Reading a nanobody interface against a CRM domain-containing protein

The target was a CRM domain-containing protein from Gammaproteobacteria: MAISNEQRKAYRAIGHQLNPIVTIASNGLTEGVIEELNRALDDHELIKIKVSVGDRELKKEVIAEVLKISKAELVQQIGNTALLIRRNPKAKPNLSNLKRL

The starting binder was a nanobody, numbered here sequentially along its chain: QVQLVESGGGLVQAGGSLTLSCVASGRTSSIYRMGWFRQAPGKEREFVAAIIWLSGITNYADSVKGRFTISRDDAKNTVYLQMNSLKPEETAVYYCAAATTVGRRDVAGNYDYWGQGTQVTVSS

Predicted complex (target, then binder):
């Protein structure tokens, strides 16, 4: 499901103040990383991740894996960071980066 | 400490089909990618297909696209290679391989564990 250009702009504005909360390195998407990723998306909805995996083509491949597994949407990718959105109707307002910021 | 065992090789006529299996055991939670390579006599080992273990994303050599399908069975720690419309030049030993880190899918050196191989012979 595609986010609108207006939503994308709003998400990017919030995302600029976020620090990466999940890092994916040479071991890729391990079960532990996937659990961490899903918890972060469930709680915060909008998150920044860091992908430290060598060259640009490997980075693109890992980001595609992340999107497929998490069903999140990509808002923005800059360097080794990616901003992801997955809405959760049950997210608590004090945890969601869409509500607390 | 991952062990890979291939099976399903054999003799098949050109145009025929064959399914290879690769059972992984040991520290299988460390596997990032599984791949199939093949080596014909006098040739270098070449990439055939790969699957990223948890995401299920697949990739194929151009020579086999549309004819071969790689898949996995989560419950059995098994990867399959369905080979359809086989050609005599696809006669080779087929190897299953596992990589524990992110790397290029078609570079054999990026794979840490290898099976013993299973012979596939395609007769004309």
């Amino acid at each position: 499901m595609a986010i609108s250009n207006e939503q994308r702009k709003a998400y990017r504005a919030i995302g600029h103040q976020l620090n990466p909360i999940v890092t994916i390195a040479s071991n890729g998407l391990t079960e532990g990383v996937i659990e961490e990723l899903n918890r972060a998306l469930d709680d915060h909805e909008l998150i920044k991740i860091k992908v430290s995996v060598g060259d640009r083509e490997l980075k693109k491949e890992v980001i595609a894996e992340v999107l497929k597994i998490s069903k999140a949407e990509l808002v923005q990718q800059i360097g080794n960071t990616a901003l992801l959105i997955r809405r959760n109707p049950k997210a608590k307002p004090n945890l969601s980066n869409l509500k607390r910021l | 400490q991952v062990q890979l065992v291939e099976s399903g090789g054999g003799l098949v006529q050109a145009g025929g089909s064959l399914t290879l299996s690769c059972v992984a055991s040991g520290r299988t939670s460390s596997i990032y990618r599984m791949g199939w390579f093949r080596q014909a006599p006098g040739k270098e080992r070449e990439f055939v297909a790969a699957i990223i273990w948890l995401s299920g994303i697949t990739n194929y050599a151009d020579s086999v696209k549309g004819r071969f399908t790689i898949s996995r069975d989560d419950a059995k720690n098994t990867v399959y290679l369905q080979m359809n419309s086989l050609k005599p030049e696809e006669t080779a030993v087929y190897y299953c391989a596992a990589a524990t880190t992110v790397g290029r899918r078609d570079v054999a050196g990026n794979y840490d564990y290898w099976g013993q191989g299973t012979q596939v012979t395609v007769s004309s």

The site on the target combined loop residues, Ala25 through Thr30 and Val53, with helical residues: Glu31, Ile34, Leu58, Glu61, Val62, Ala64, Glu65, Lys68 and Ile69. All the structures and binding effects we will discuss were predicted by computer, and none was measured. Each candidate carried mutations in the binder and was compared with the baseline, the best design up to that point.

We begin with leucine 54 to arginine in CDR2 and arginine 105 to tyrosine in CDR3. The starting nanobody could not be placed reliably on the target, so neither old residue had known contacts. The result was a predicted gain, and both mutations entered the baseline. Arg54 hydrogen-bonded to the backbone of the target's Leu29 and formed a salt bridge with its Glu31, while Tyr105 only grazed its Glu61. A long, positive side chain reaching an acid may have helped anchor the binder.

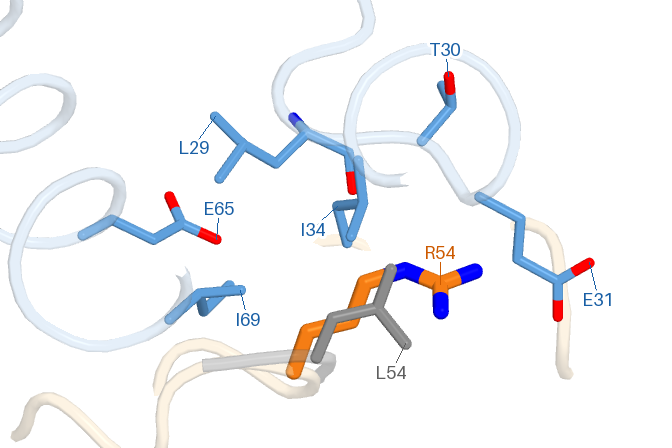
Leucine 54 to arginine near the target's Leu29 and Glu31, with the old side chain gray, the new one orange and target residues blue. Here and below, any dashes link polar atoms that lie close in one sampled model; only those that persist from model to model count as bonds in the text.

Next came isoleucine 52 to glycine and threonine 101 to arginine. Ile52 had rested on the target's Glu61, and Thr101 had brushed its Ser26 and Asn27. The predicted effect was strongly positive, and both were kept. Arg101 hydrogen-bonded to those two loop residues, which suit its hydrogen-donating tip. Gly52 made little contact, but the binder's Tyr32 and Ser55 gained contacts with the target's Glu65, and Arg54 with its Thr30. Removing bulk perhaps let the loops settle closer.

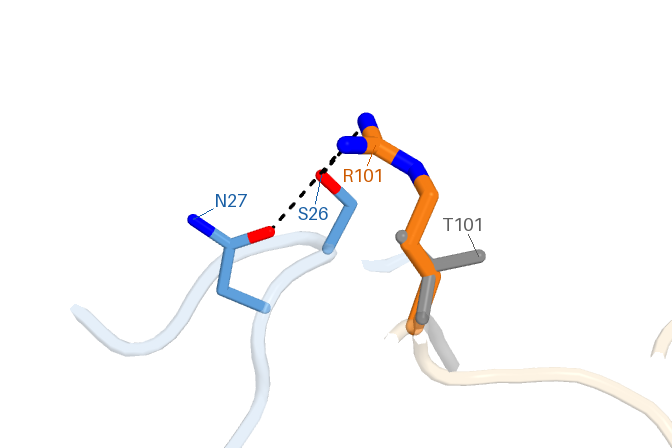
Threonine 101 to arginine, beside the target's Ser26 and Asn27.

Another candidate combined glycine 56 to alanine with arginine 101 to isoleucine. Gly56 had been just within reach of the target's Lys68, and Arg101 had bonded to its Ser26 and Asn27. This pair was predicted to weaken binding. Ala56 remained peripheral, while Ile101, whose side chain cannot hydrogen-bond, merely skimmed the loop. The missing bonds were the likelier cause.

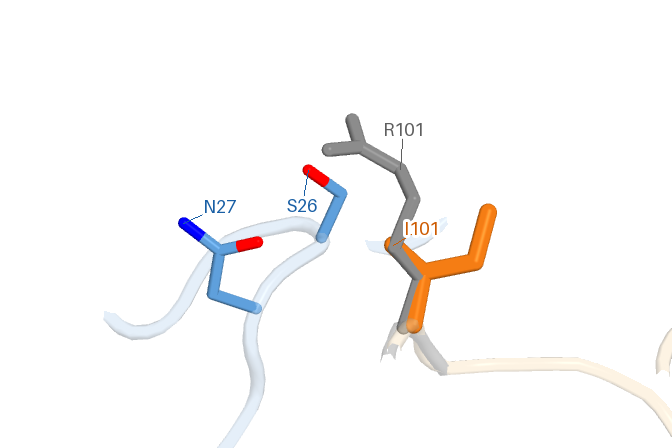
Arginine 101 to isoleucine, beside the target's Ser26 and Asn27.

Then came arginine 101 to serine, at that same loop contact, and glycine 103 to tryptophan, where the glycine had lightly touched the target's Leu58 and Glu61. A large predicted loss followed, and no dependable binding arrangement emerged. Serine may have been too short, or tryptophan too bulky.

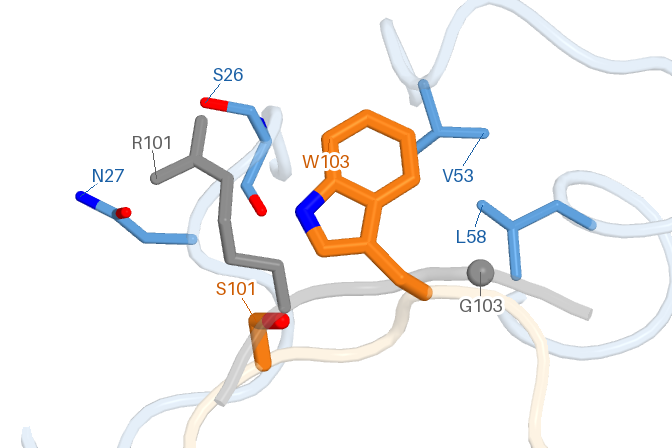
Glycine 103 to tryptophan and arginine 101 to serine, with the target's Ser26, Asn27, Val53 and Leu58.

Asparagine 59 to tyrosine was paired with glycine 103 to serine. Asn59 had no consistent partner, and Gly103 sat at the edge of the target's Leu58 and Glu61. The candidate was expected to be a stronger binder and became the baseline. Ser103 touched as lightly as glycine had, but Tyr59 and Tyr105 now packed against the target's Glu61, which lost a salt bridge to the binder's Arg33. Aromatic rings lying against the glutamate may have outweighed that charge pair.

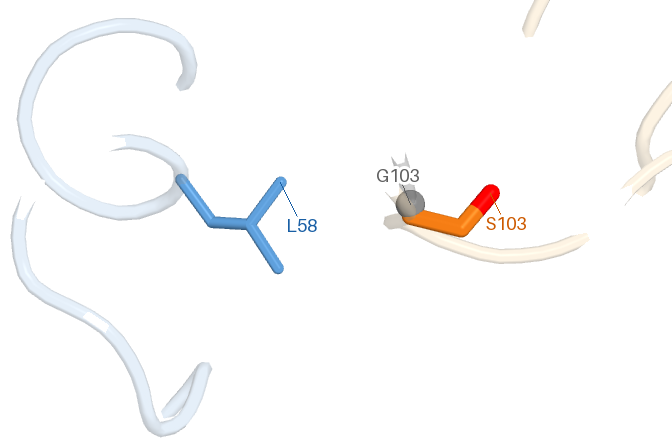
Glycine 103 to serine, near the target's Leu58.

Consider now isoleucine 57 to arginine with serine 103 to arginine. Ile57 had lain across the target's Ala64, Glu65 and Lys68, and Ser103 had grazed its Leu58 and Glu61. The predicted effect was strongly negative. Arg57 no longer packed on the target's Lys68, possibly repelled by its positive charge, and Arg103 added little. The binder's Arg33 regained its salt bridge, but Tyr32 lost its packing and Ser55 its hydrogen bond at the target's Glu65.

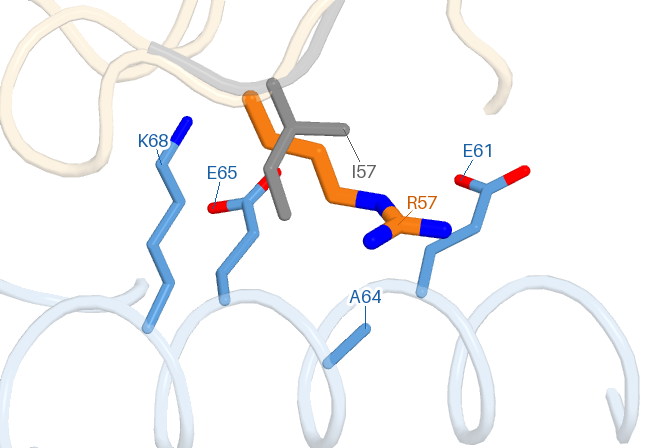
Isoleucine 57 to arginine, with the target's Glu61, Ala64, Glu65 and Lys68.

In CDR3, we turn to threonine 100 to isoleucine and valine 102 to isoleucine. Thr100 had hardly touched the target's Asn27. Val102 had made a backbone-to-backbone hydrogen bond with the target's Ser26 and nestled against its Val53, Leu58 and Val62. The outcome was a predicted loss. Ile100 stayed marginal, and Ile102 kept the valine's contacts while also reaching the target's Gly28. However, the binder's Tyr32 came off Gly28 and Arg54 came off the target's Thr30, suggesting that the extra carbon displaced neighbors.

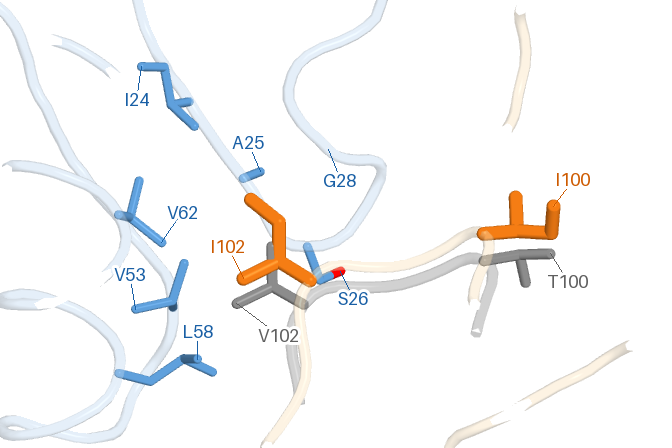
Valine 102 to isoleucine and threonine 100 to isoleucine, with the target's Ser26, Gly28, Val53, Leu58 and Val62.

Tyrosine 32 to histidine, in CDR1, came with isoleucine 57 to leucine. Tyr32 had packed on the target's Gly28 and Glu65 and hydrogen-bonded to the latter, while Ile57 had covered its Ala64, Glu65 and Lys68. A weaker binder was expected. Leu57 preserved the packing, but His32 scarcely reached either partner, so the shorter ring was the more plausible cause.

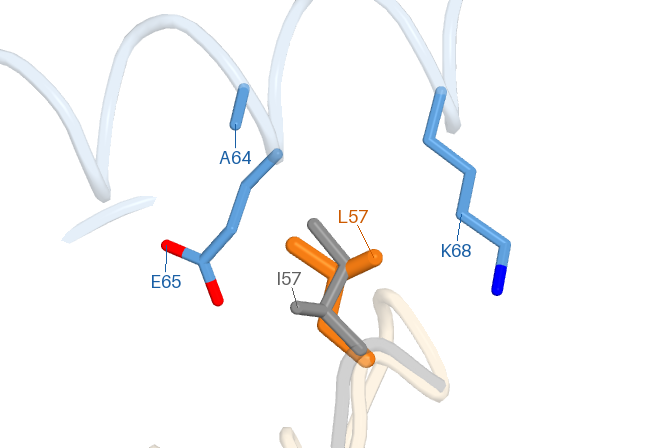
Isoleucine 57 to leucine, against the target's Ala64, Glu65 and Lys68.

Serine 55 to valine was tried alongside serine 103 to arginine. Ser55 had hydrogen-bonded to the target's Glu65, packed on its Ile69 and bonded through its own backbone to the target's Lys68; Ser103 had only light contacts. Binding was predicted to weaken greatly. Val55 kept the backbone bond but had no hydroxyl for Glu65, and Arg103 only brushed the target's Leu58. The lost hydroxyl probably mattered, although Arg103 had now appeared twice in large predicted losses.

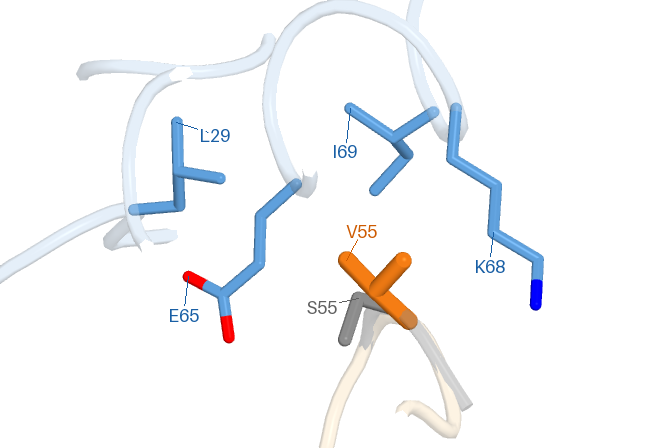
Serine 55 to valine, with the target's Leu29, Glu65, Lys68 and Ile69.

The following candidate carried serine 103 to phenylalanine and tyrosine 105 to methionine. Ser103 had skirted the target's Leu58 and Glu61, and Tyr105 had leaned on that glutamate. Here the predicted effect was negative. Phe103 found no real packing, and Met105 barely met Glu61. A flexible chain seemed a poor substitute for the flat ring, though bulk at 103 may also have contributed.

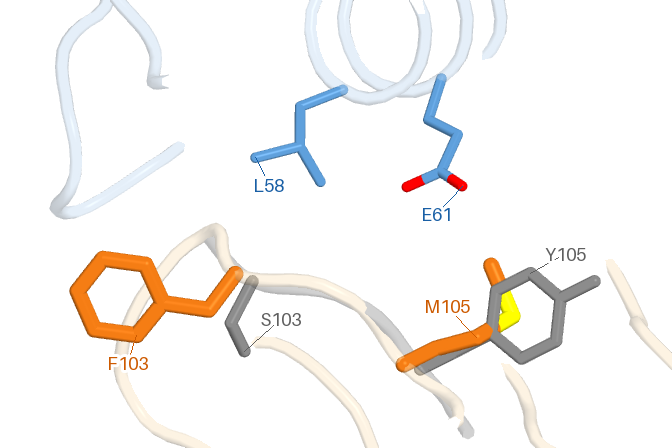
Tyrosine 105 to methionine and serine 103 to phenylalanine, near the target's Leu58 and Glu61.

Isoleucine 57 to glutamate was combined with arginine 104 to methionine. Ile57 had packed along the target's helix from Ala64 to Lys68, while Arg104 had only grazed its Leu58. The predicted loss was large, and the binder could no longer be positioned with confidence. Together the mutations added a negative charge and removed a positive one, plausibly a poor match for the target's Glu61 and Glu65.

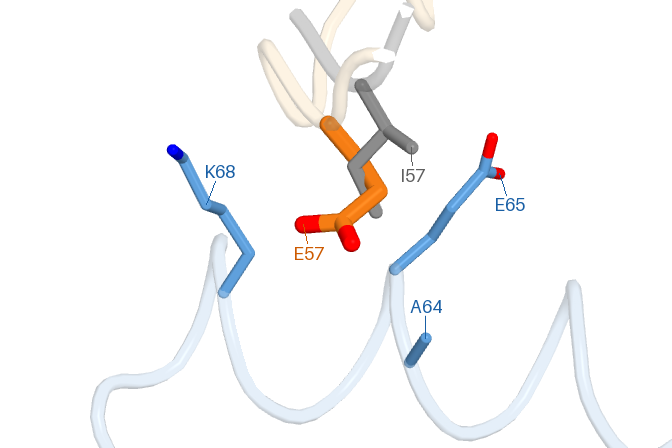
Isoleucine 57 to glutamate, with the target's Ala64, Glu65 and Lys68.

Then we have tyrosine 32 to tryptophan with threonine 100 to isoleucine. Tyr32 had spanned the target's Gly28 and Glu65, and Thr100 had lain near its Asn27. This candidate was expected to be a much weaker binder. Ile100 again did little. Trp32 extended its packing to the target's Leu29 and Val62 but made no hydrogen bond to Glu65, and the binder's Arg54 and Ser55 each lost a contact. Broader packing apparently could not replace a well-placed hydroxyl.

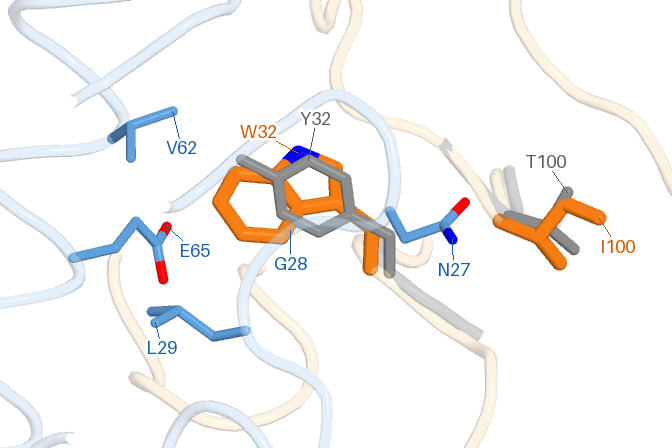
Tyrosine 32 to tryptophan and threonine 100 to isoleucine, with the target's Asn27, Gly28, Leu29, Val62 and Glu65.

Arginine 54 to leucine and arginine 101 to threonine restored the starting residues at both positions. In this baseline, Arg54 packed on the target's Thr30 and Ile34, and Arg101 hydrogen-bonded to its Ser26. The reversal was predicted to weaken binding. Leu54 lay on the target's Ile69 instead, Thr101 lost the bond, and the binder's Val102 came off the target's Val53. Both arginines probably offered a reach that shorter residues lacked.

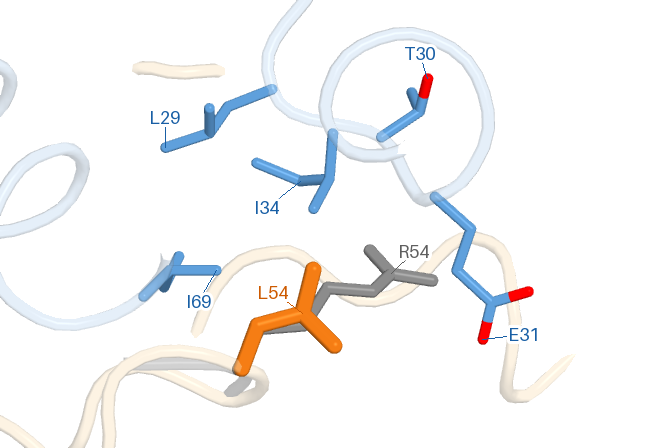
Arginine 54 to leucine, with the target's Leu29, Thr30, Glu31, Ile34 and Ile69.

Arginine 54 to serine went with valine 102 to isoleucine. Arg54 had rested on the target's Thr30 and Ile34, and Val102 had joined its Ser26 to the hydrophobic patch around Leu58. The predicted effect was heavily negative. The binder shifted: Ser54 made only glancing contacts, Ile102 moved its backbone bond to the target's Leu29, and Tyr32 left the target's Gly28 and Glu65. Ile102 had stayed in place when Arg54 was present, hinting that the arginine helped hold the orientation.

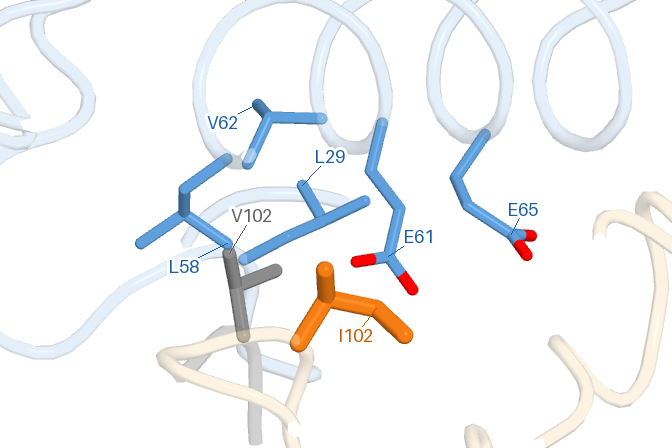
Valine 102 to isoleucine, with the old binder laid onto the new pose, beside the target's Leu29, Leu58, Glu61, Val62 and Glu65.

Tyrosine 32 to phenylalanine was joined by arginine 54 to glutamine. Tyr32 had bonded to the target's Glu65, and Arg54 had covered its Thr30 and Ile34. This gave a predicted loss. Phe32 still packed on the helix but lacked the hydroxyl for that bond. Gln54 moved to the target's Glu65, Lys68 and Ile69, and the binder's Arg101 lost its bond to the target's Ser26. The helix contacts seemingly did not make up for releasing the loop.

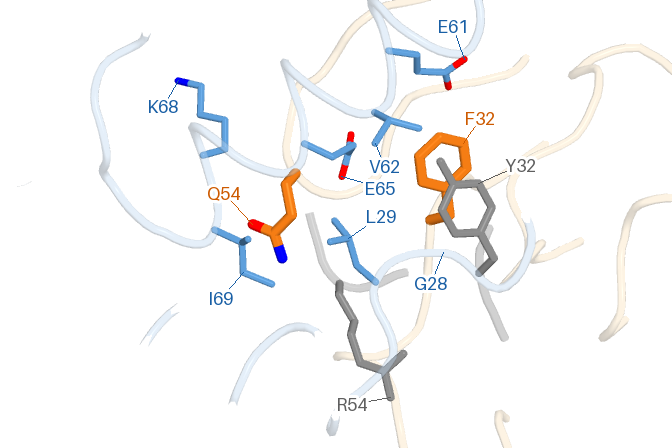
Tyrosine 32 to phenylalanine and arginine 54 to glutamine, with the target's Gly28, Glu61, Val62, Glu65, Lys68 and Ile69.

Glycine 56 to tyrosine accompanied serine 103 to glycine. Both old residues had made faint contacts, Gly56 with the target's Lys68 and Ser103 with its Leu58 and Glu61. The candidate was expected to be a weaker binder. The replacements touched the same partners just as faintly, so their own contacts did not explain the result, although the binder's Arg101 lost its bond to the target's Ser26.

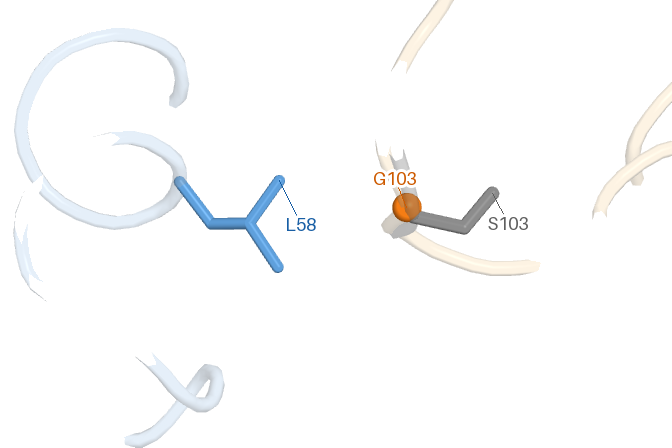
Serine 103 to glycine, near the target's Leu58.

Tyrosine 32 to phenylalanine returned with serine 55 to glutamate. Both old residues had hydrogen-bonded to the target's Glu65. A large loss was predicted. Both bonds disappeared, Glu55 sat close to the like charge of the target's Glu61, and the binder's Ile57 slipped off the target's Ala64 and Glu65. Repulsion probably compounded the missing hydroxyls, despite a new salt bridge from Arg54 to that same Glu65.

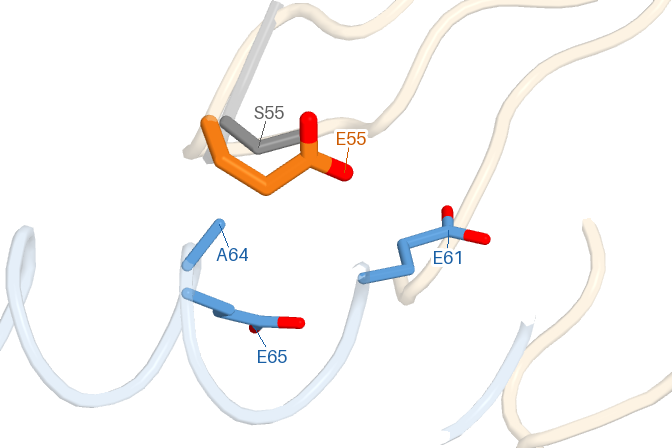
Serine 55 to glutamate, with the old binder laid onto the new pose, beside the target's Glu61, Ala64 and Glu65.

Tyrosine 32 to histidine was also paired with valine 102 to phenylalanine. Tyr32 had engaged the target's Gly28 and Glu65, and Val102 its Ser26, Val53, Leu58 and Val62. Binding was predicted to weaken sharply. His32 let go of Glu65. Phe102 kept the backbone bond but left Val53 and spread onto the target's Ile24, Gly28, Leu29 and Glu65. The binder's Arg54 and Ser55 each lost a contact, suggesting that the large ring crowded the interface.

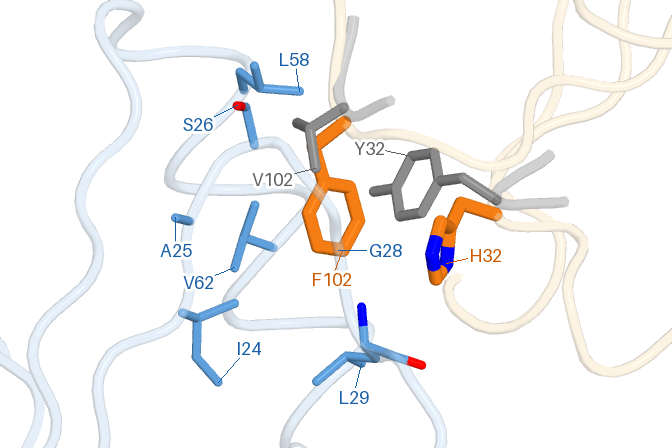
Valine 102 to phenylalanine and tyrosine 32 to histidine, with the target's Ile24, Ser26, Gly28, Leu29, Leu58 and Val62.

The best design overall was therefore the fifth candidate, carrying Gly52, Arg54, Tyr59, Arg101, Ser103 and Tyr105. It had a confidently modelled interface and was expected to be a far stronger binder than the start: QVQLVESGGGLVQAGGSLTLSCVASGRTSSIYRMGWFRQAPGKEREFVAAIGWRSGITYYADSVKGRFTISRDDAKNTVYLQMNSLKPEETAVYYCAAATRVSRYDVAGNYDYWGQGTQVTVSS

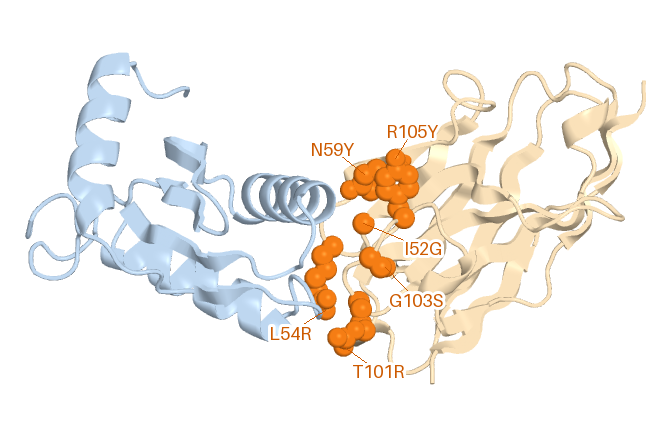
The whole final complex, with the target pale blue, the binder pale orange and side chains that differ from the start as orange spheres.

So what did this target want? Mutations always came in pairs, so each preference is an inference. Along the target's helix, the predictions favored hydroxyls from the binder's Tyr32 and Ser55 directed at Glu65, a hydrophobic residue at binder position 57 across Ala64, Glu65 and Lys68, and the binder's Tyr59 and Tyr105 against Glu61. Toward the target's loop, they favored long arginines: Arg54 on the target's Thr30 and Ile34, and Arg101 bonded to its Ser26. The binder's Val102 suited the patch formed by the target's Val53, Leu58 and Val62, with its backbone bonded to Ser26.

The predictions also favored keeping binder positions 52, 56 and 103 small. They argued against acids facing the target's glutamates, either charge at position 57, replacing Tyr32, and anything larger than valine at 102. Extra contacts alone were a poor guide: the salt bridge from the binder's Arg33 to the target's Glu61 kept returning in candidates predicted to bind more weakly.